# A nanobody against an Acidiferrobacter DUF3024 protein

The target, a DUF3024 domain-containing protein from Acidiferrobacter: MNDLVAPPIHPNDVDRRRILRLLKNRRRYRYVTPTVLPGPEGYIVRSPCCSRTVDSAGGVIDVAWLRFRSGHNVWHLYRRDHITDAWVIQSAQPSLAEAVAELNDDPARVYWA

The starting nanobody: QVQLQESGGGLVQAGGSLRLSCAASERTFFISAMGWFRQAPGREREFLAQITLKTGSTYYAESVKDRTTISRDNAKNTVYLEMNNLNADDTGIYFCAAGLLGASSDAEDYFYWGQGTQVTVSS

A model of the two together, with the target as the first chain:
């Protein structure tokens, strides 16, 4: 066991694939296939639209931005405000697994719409 | 990743105008806003203008708002900066930048930057 290794730089392909695997545990919308793309200091999760209010044509929407804050070793989870098109911070989590767990549960119904 | 390319810099006479372009080289689906900054010799980087890509809302630095216009062409993934009545204090490197957050004049809120284009105002 060696926890003294510096945290990896984000984004990276290993953690991108880990997010994809973790997203299989989402509570809703399991019949669509989300994608995980590199983004600033982290990852952008996209999915076919799960709400006709957001995109009546059923296209692909931005669901979440997972951003690692290296100075504080925390993960910020953002939702996309589809009216303004701005990313809005929703929570801070101590680990990537916990951030993805909140995204999977979506208790406020703000990520997957 | 997202790459930004400025163009339109060069030598301009005092009292003249400039028009700069900034093209994004690939898909910008997660970018919310684009803006312009400049850095004069011996000075810190200065915010000039921002435009929100979806809504077209604009935000200008007070020091330049009366002679500056930012605009967009979303079909070309391009934003423009026009500035009139140039003087020697406008000499510097002009940078295009892109961000994900709402309106901001803080350079730390912009995550993608062009290489910059030199504008030199001659007297």
């Amino acid at each position: 066991m060696n926890d003294l290794v510096a945290p990896p730089i984000h984004p990276n392909d290993v953690d991108r694939r880990r997010i994809l695997r973790l997203l299989k545990n989402r509570r809703r919308y399991r019949y669509v296939t989300p994608t995980v793309l590199p983004g600033p200091e982290g990852y952008i999760v996209r999915s076919p639209c799960c709400s006709r209010t957001v995109d009546s044509a059923g296209g692909v929407i931005d669901v979440a931005w997972l951003r690692f804050r290296s100075g504080h070793n925390v993960w910020h989870l953002y939702r996309r405000d589809h009216i303004t098109d701005a990313w809005v911070i929703q929570s801070a989590q101590p680990s990537l697994a916990e951030a993805v767990a909140e995204l999977n549960d979506d208790p406020a119904r703000v990520y997957w719409a | 990743q997202v790459q930004l390319q400025e163009s339109g810099g060069g030598l301009v006479q005092a009292g003249g105008s400039l028009r700069l372009s900034c093209a994004a080289s690939e898909r910008t689906f997660f970018i919310s806003a684009m803006g312009w900054f400049r850095q004069a010799p011996g000075r810190e980087r200065e915010f000039l203008a921002q435009i929100t890509l979806k809504t077209g809302s604009t935000y200008y630095a007070e020091s330049v708002k009366d002679r500056t216009t930012i605009s967009r062409d979303n079909a070309k993934n391009t934003v423009y900066l026009e500035m009139n009545n140039l003087n020697a204090d406008d000499t510097g490197i002009y940078f295009c930048a892109a961000g994900l957050l709402g309106a901001s004049s803080d350079a730390e809120d912009y995550f993608y930057w062009g290489q910059g284009t030199q504008v030199t105002v001659s007297s």

The site combines nonpolar target side chains (P40, I44, W65, W87) with charged ones (R46, D62, R67, R80) and a loop around H82 and I83. Numbering is sequential along each chain. All structures and binding effects are computed, not measured.

Each mutant is made from and compared with the working design, the best so far. Edited positions are always the binder's.

## The tryptophans and the charged rim

The first mutant changes L to P at position 100, G to D at 102 and F to G at 111. L100 and F111 share target P40 and W65, while G102 grazes target A86. Predicted binding is greatly weakened, and no reliable pose emerges. Removing a ring and a backbone NH could both hurt.

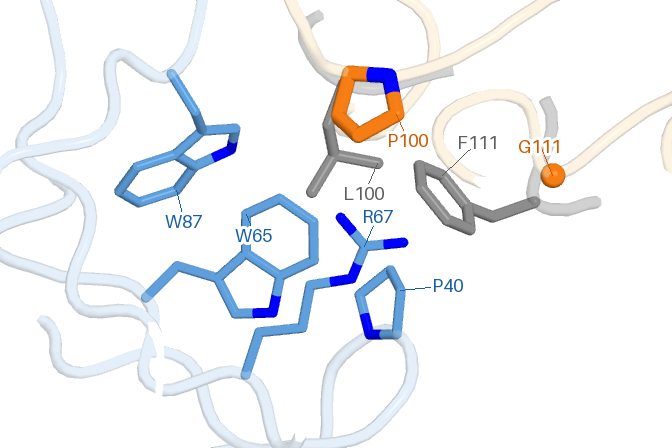
L to P at 100 and F to G at 111, with old side chains gray, new ones orange and target P40, W65, R67 and W87 blue. Each close-up shows one of several predicted models, with close polar atoms joined by dashes; the text goes by what most predictions agree on, which may be fewer bonds.

F to D at position 29 replaces a ring lying against target L37, R46 and D62. The modelled interaction roughly matches the working design's, which stays. D29 keeps only the backbone hydrogen bond to target R80, but new salt bridges, binder E108 to target R69 and binder D109 to target R67, may compensate.

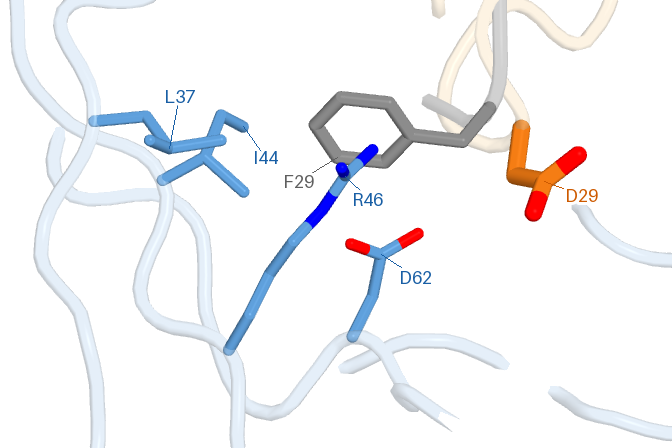
F to D at 29, near target L37, R46 and D62.

F to M at position 29 comes with L to G at 100, where leucine contacts target P40, W65 and W87. This mutant is predicted to bind far worse. M29 finds target I44, while G100 retains just a backbone bond to target W87. Lost leucine packing is a plausible cause.

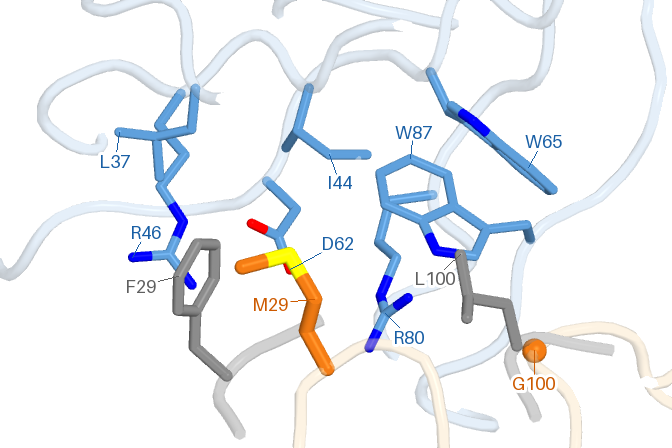
F to M at 29 and L to G at 100, near target I44, W65 and W87.

Next come S to F at position 32, K to G at 54 and Y to H at 112. S32 and K54 bond to the target backbone at D85 and H82, and Y112 rests on target P40. The computed interaction suffers heavily. F32 packs against target D85 and A86, but the pose moves and all three original contacts disappear, suggesting that added bulk cannot replace them.

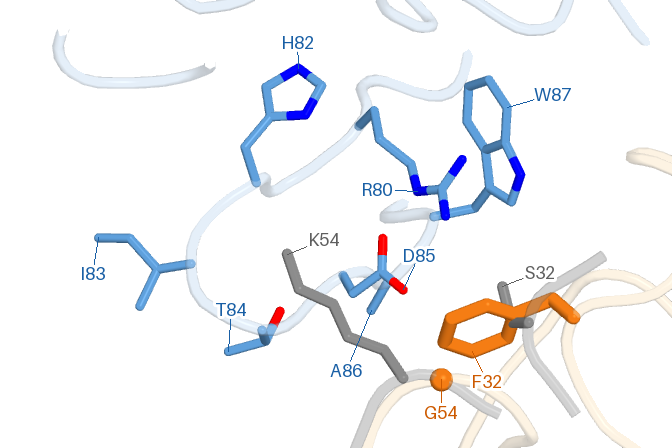
S to F at 32 and K to G at 54, near target H82, D85 and A86.

Another mutant changes F to S at position 29, G to M at 102 and A to Q at 103. Of these, only F29 makes substantial contact, with target L37, R46, D62 and R80. In silico, affinity improves, and this becomes the working design. S29 hydrogen-bonds to target D62, M102 packs on target A86, and Q103 has no steady partner. Binder D109 also pairs with target R67, though binder L100 loses its backbone bond. A hydroxyl suits an acidic neighbor, but the credit cannot be divided.

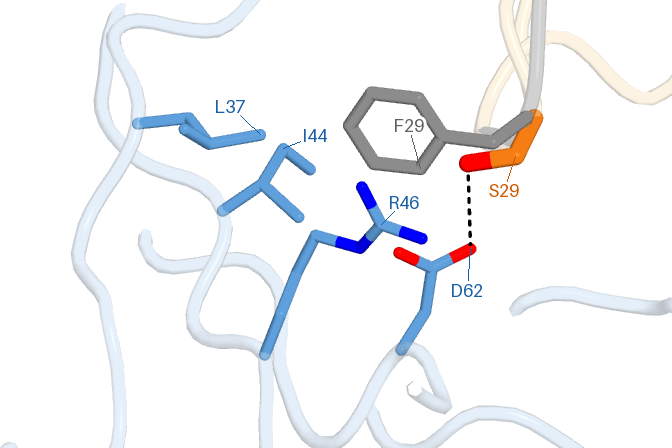
F to S at 29, near target R46 and D62.

## The surface around target I44 and W87

F to Y at position 30 alters a ring that contacts target P40, I44 and W87 and has a backbone bond to that tryptophan. Predicted binding improves, and the edit is carried forward. Y30 keeps these contacts, and binder K54 adds packing on target I83. The hydroxyl has no evident partner, so the gain is not clearly explained.

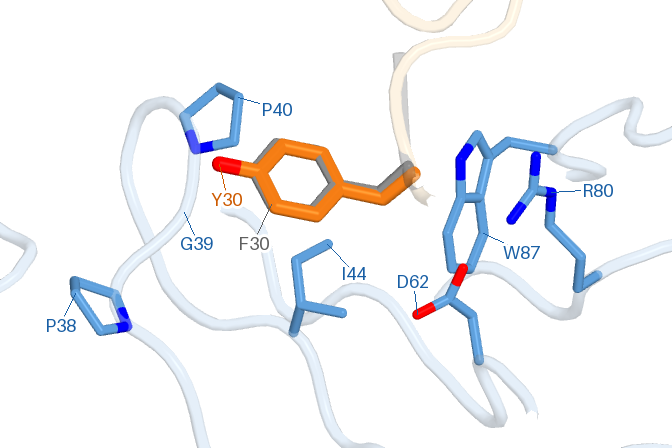
F to Y at 30, near target P40, I44 and W87.

Y to R at position 30 joins I to L at 31 and D to V at 109. Y30 covers the nonpolar patch, I31 brushes target R80, and D109 pairs with target R67. The modelled interaction is much weaker, with no dependable pose. Putting charge on a nonpolar surface and removing a salt bridge are both suspect.

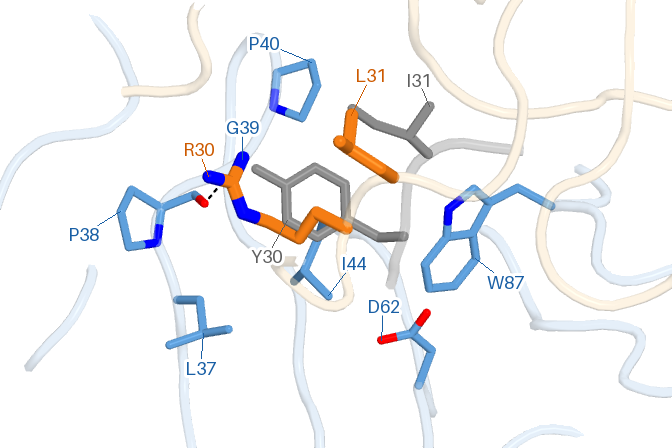
Y to R at 30 and I to L at 31, near target P40, I44 and W87.

The next edits are A to V at position 33, T to I at 55 and M to P at 102. A33 lacks steady contact, T55 grazes target T84, and M102 lies on target A86. The mutant is expected to bind far worse. The new residues make similar contacts, yet binder S29 and Y30 lose their hydrogen bonds to target D62, R80 and W87, perhaps through altered loop shapes.

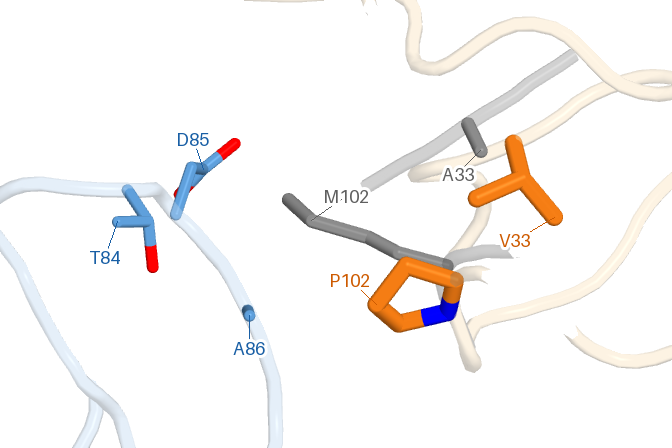
M to P at 102 and A to V at 33, near target T84, D85 and A86.

Y to T at position 30 and T to P at 55 replace the ring on target W87 and a light contact with target T84. The predicted interaction suffers badly. Neither new residue holds a contact, and binder S29 loses both hydrogen bonds. Threonine is probably too short to cover the patch, though proline may contribute.

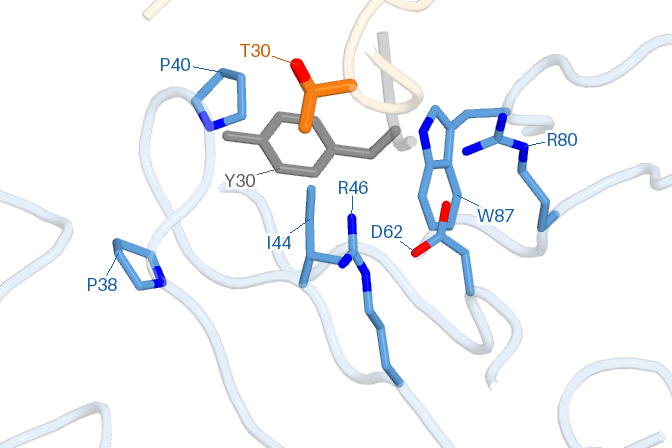
Y to T at 30, near target P40, I44 and W87.

## The region around target D85

One mutant changes S to Q at position 32, K to R at 54 and T to L at 55. S32 bonds to target R80 and D85, K54 bonds to target H82 and forms a salt bridge with D85, and T55 skims target T84. Computed affinity falls sharply. R54 preserves the bridge and L55 packs on target T84, but Q32 loses both bonds, hinting that this spot needs a short polar group.

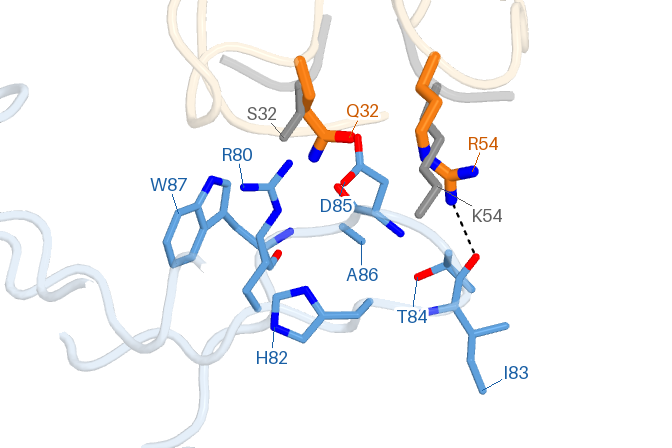
K to R at 54 and S to Q at 32, near target R80, H82 and D85.

M to V at position 34 alters a residue with no steady target contact. Predicted binding is essentially unchanged, and the edit is dropped. Valine likewise finds no partner, consistent with a position outside the interface.

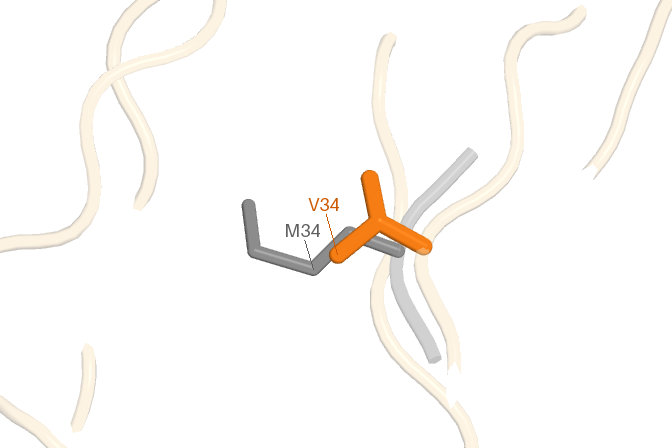
M to V at 34, with no target residue close enough to draw.

S to D at position 32 and D to I at 109 replace the partners of target R80 and D85 and of target R67, respectively. The modelled interaction is weaker. D32 forms a salt bridge with target R80, but I109 loses contact and the pose shifts, breaking backbone bonds at binder 29 and 30. The new bridge apparently cannot offset these losses.

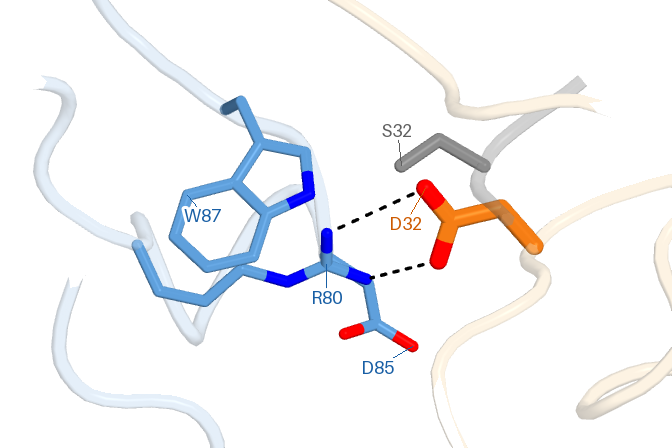
S to D at 32, near target R80, D85 and W87.

## CDR3 and its neighboring loops

A to L at position 107 enlarges a residue without steady target contact. The mutant is predicted to bind about equally, so the working design stays. L107 remains unengaged, and a new backbone bond from binder E108 to target R67 seems to add little.

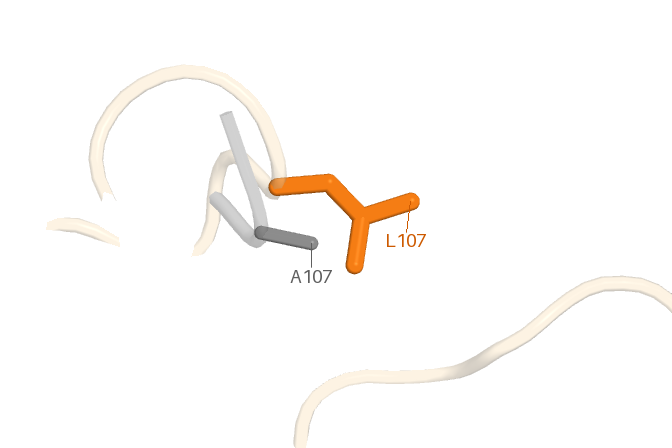
A to L at 107, with no target residue close enough to draw.

F to W at position 111 enlarges a ring set against target P40, E41 and W65. The computed interaction suffers severely, and no credible pose remains. This single edit suggests there is too little room for an indole.

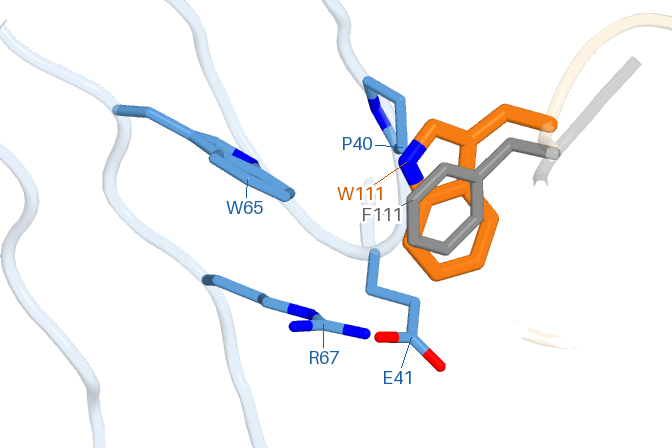
F to W at 111, near target P40, E41 and W65.

I to Q at position 31 accompanies K to N at 54 and D to Q at 109. I31 grazes target R80, while K54 and D109 form salt bridges with target D85 and R67. In silico, affinity declines steeply. Q31 has no steady contact, and N54 and Q109 keep their partners through hydrogen bonds. Neutral amides may be poor substitutes for paired charges.

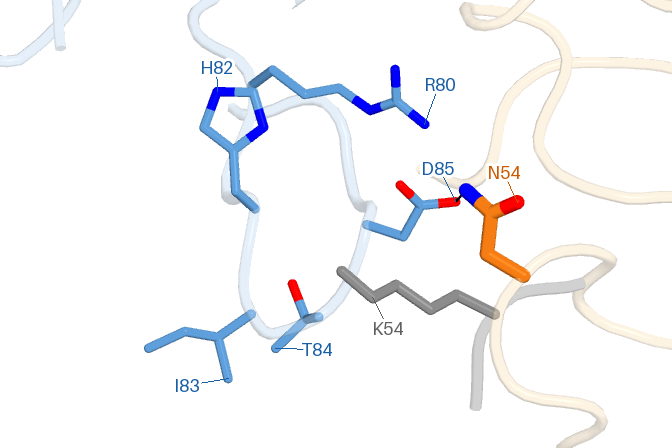
K to N at 54, near target H82, I83 and D85.

T to P at position 28 comes with A to L at 107, neither a site of steady contact. Predicted binding improves, and both edits enter the working design. The new residues remain unengaged, but binder K54 adds a bond to target I83's backbone and binder M102 reaches target D85. Since L107 alone makes little difference, proline is the likelier contributor, perhaps by stiffening CDR1.

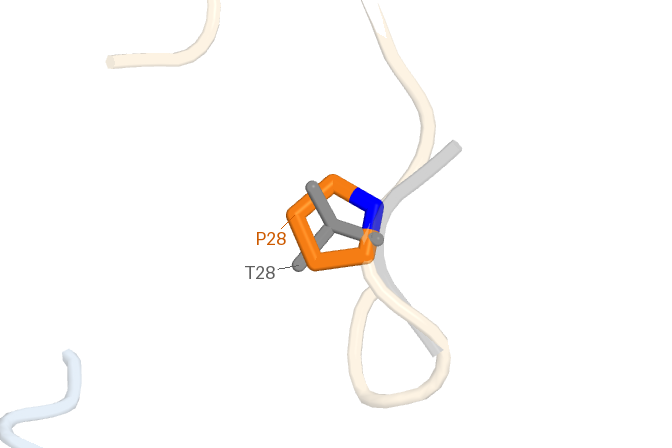
T to P at 28, with no target residue close enough to draw.

S to Y at position 29 and S to Y at 32 replace serines bonded to target D62, R80 and D85. The modelled interaction is far weaker. Y29 packs on target L37, P38, I44 and R46, and Y32 on target R80 and W87. Binder Y30 loses its hold on target I44 and W87, suggesting that the new rings crowd it out.

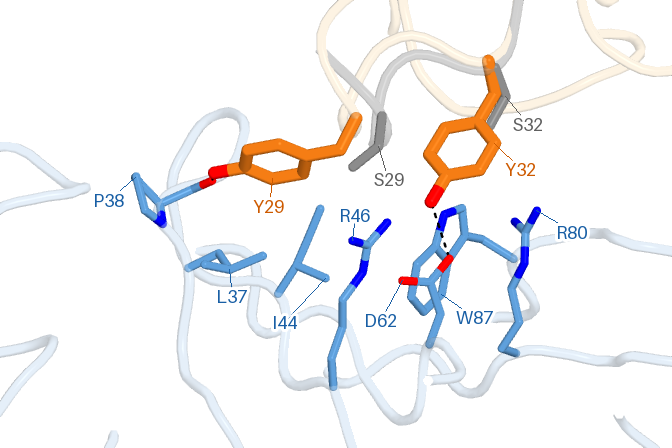
S to Y at 29 and 32, near target I44, R80 and W87, with the old binder laid onto the new pose.

Y to H at position 30, L to Y at 100 and D to L at 109 replace both residues packing on target W87 and the charged partner of target R67. The mutant is expected to bind far worse, and no trustworthy pose forms. Any of these three disruptions could be responsible.

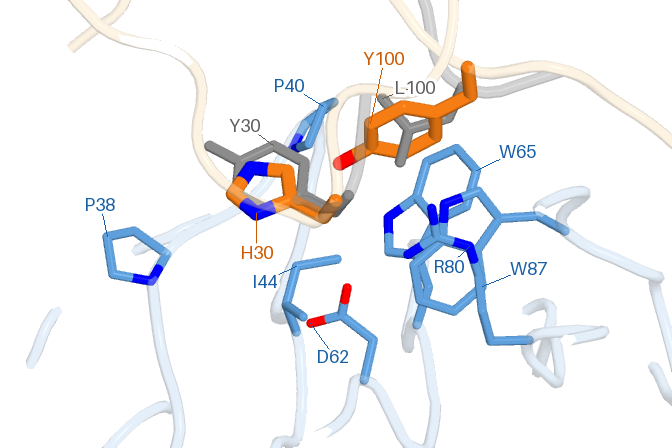
Y to H at 30 and L to Y at 100, near target P40, W65 and W87.

## The assembled interface

The best design overall is the mutant that adds P28 and L107: QVQLQESGGGLVQAGGSLRLSCAASERPSYISAMGWFRQAPGREREFLAQITLKTGSTYYAESVKDRTTISRDNAKNTVYLEMNNLNADDTGIYFCAAGLLMQSSDLEDYFYWGQGTQVTVSS

It also carries S29, Y30, M102 and Q103. Its predicted binding is far better than the starting nanobody's, and its interface is modelled with confidence.

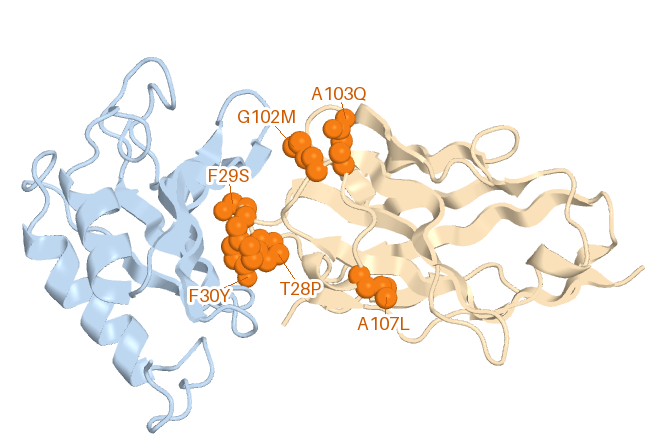
The final complex, with the target pale blue, the binder pale orange and side chains that differ from the start as orange spheres.

The predictions favor a nonpolar core over target P40, I44, W65 and W87, built from binder Y30, L100 and F111 and flanked by binder L101, M102 and Y112. Tyrosine outperforms phenylalanine at 30, and phenylalanine outperforms tryptophan at 111.

Around this core they favor binder serines at 29 and 32 for target D62, R80 and D85, lysine at 54 for target D85, and aspartate at 109 for target R67. Proline at 28 may help indirectly. These preferences are less certain because they rest largely on combined edits. The changes to avoid are those that strip core packing, neutralize the salt bridges or crowd binder Y30 away from target W87.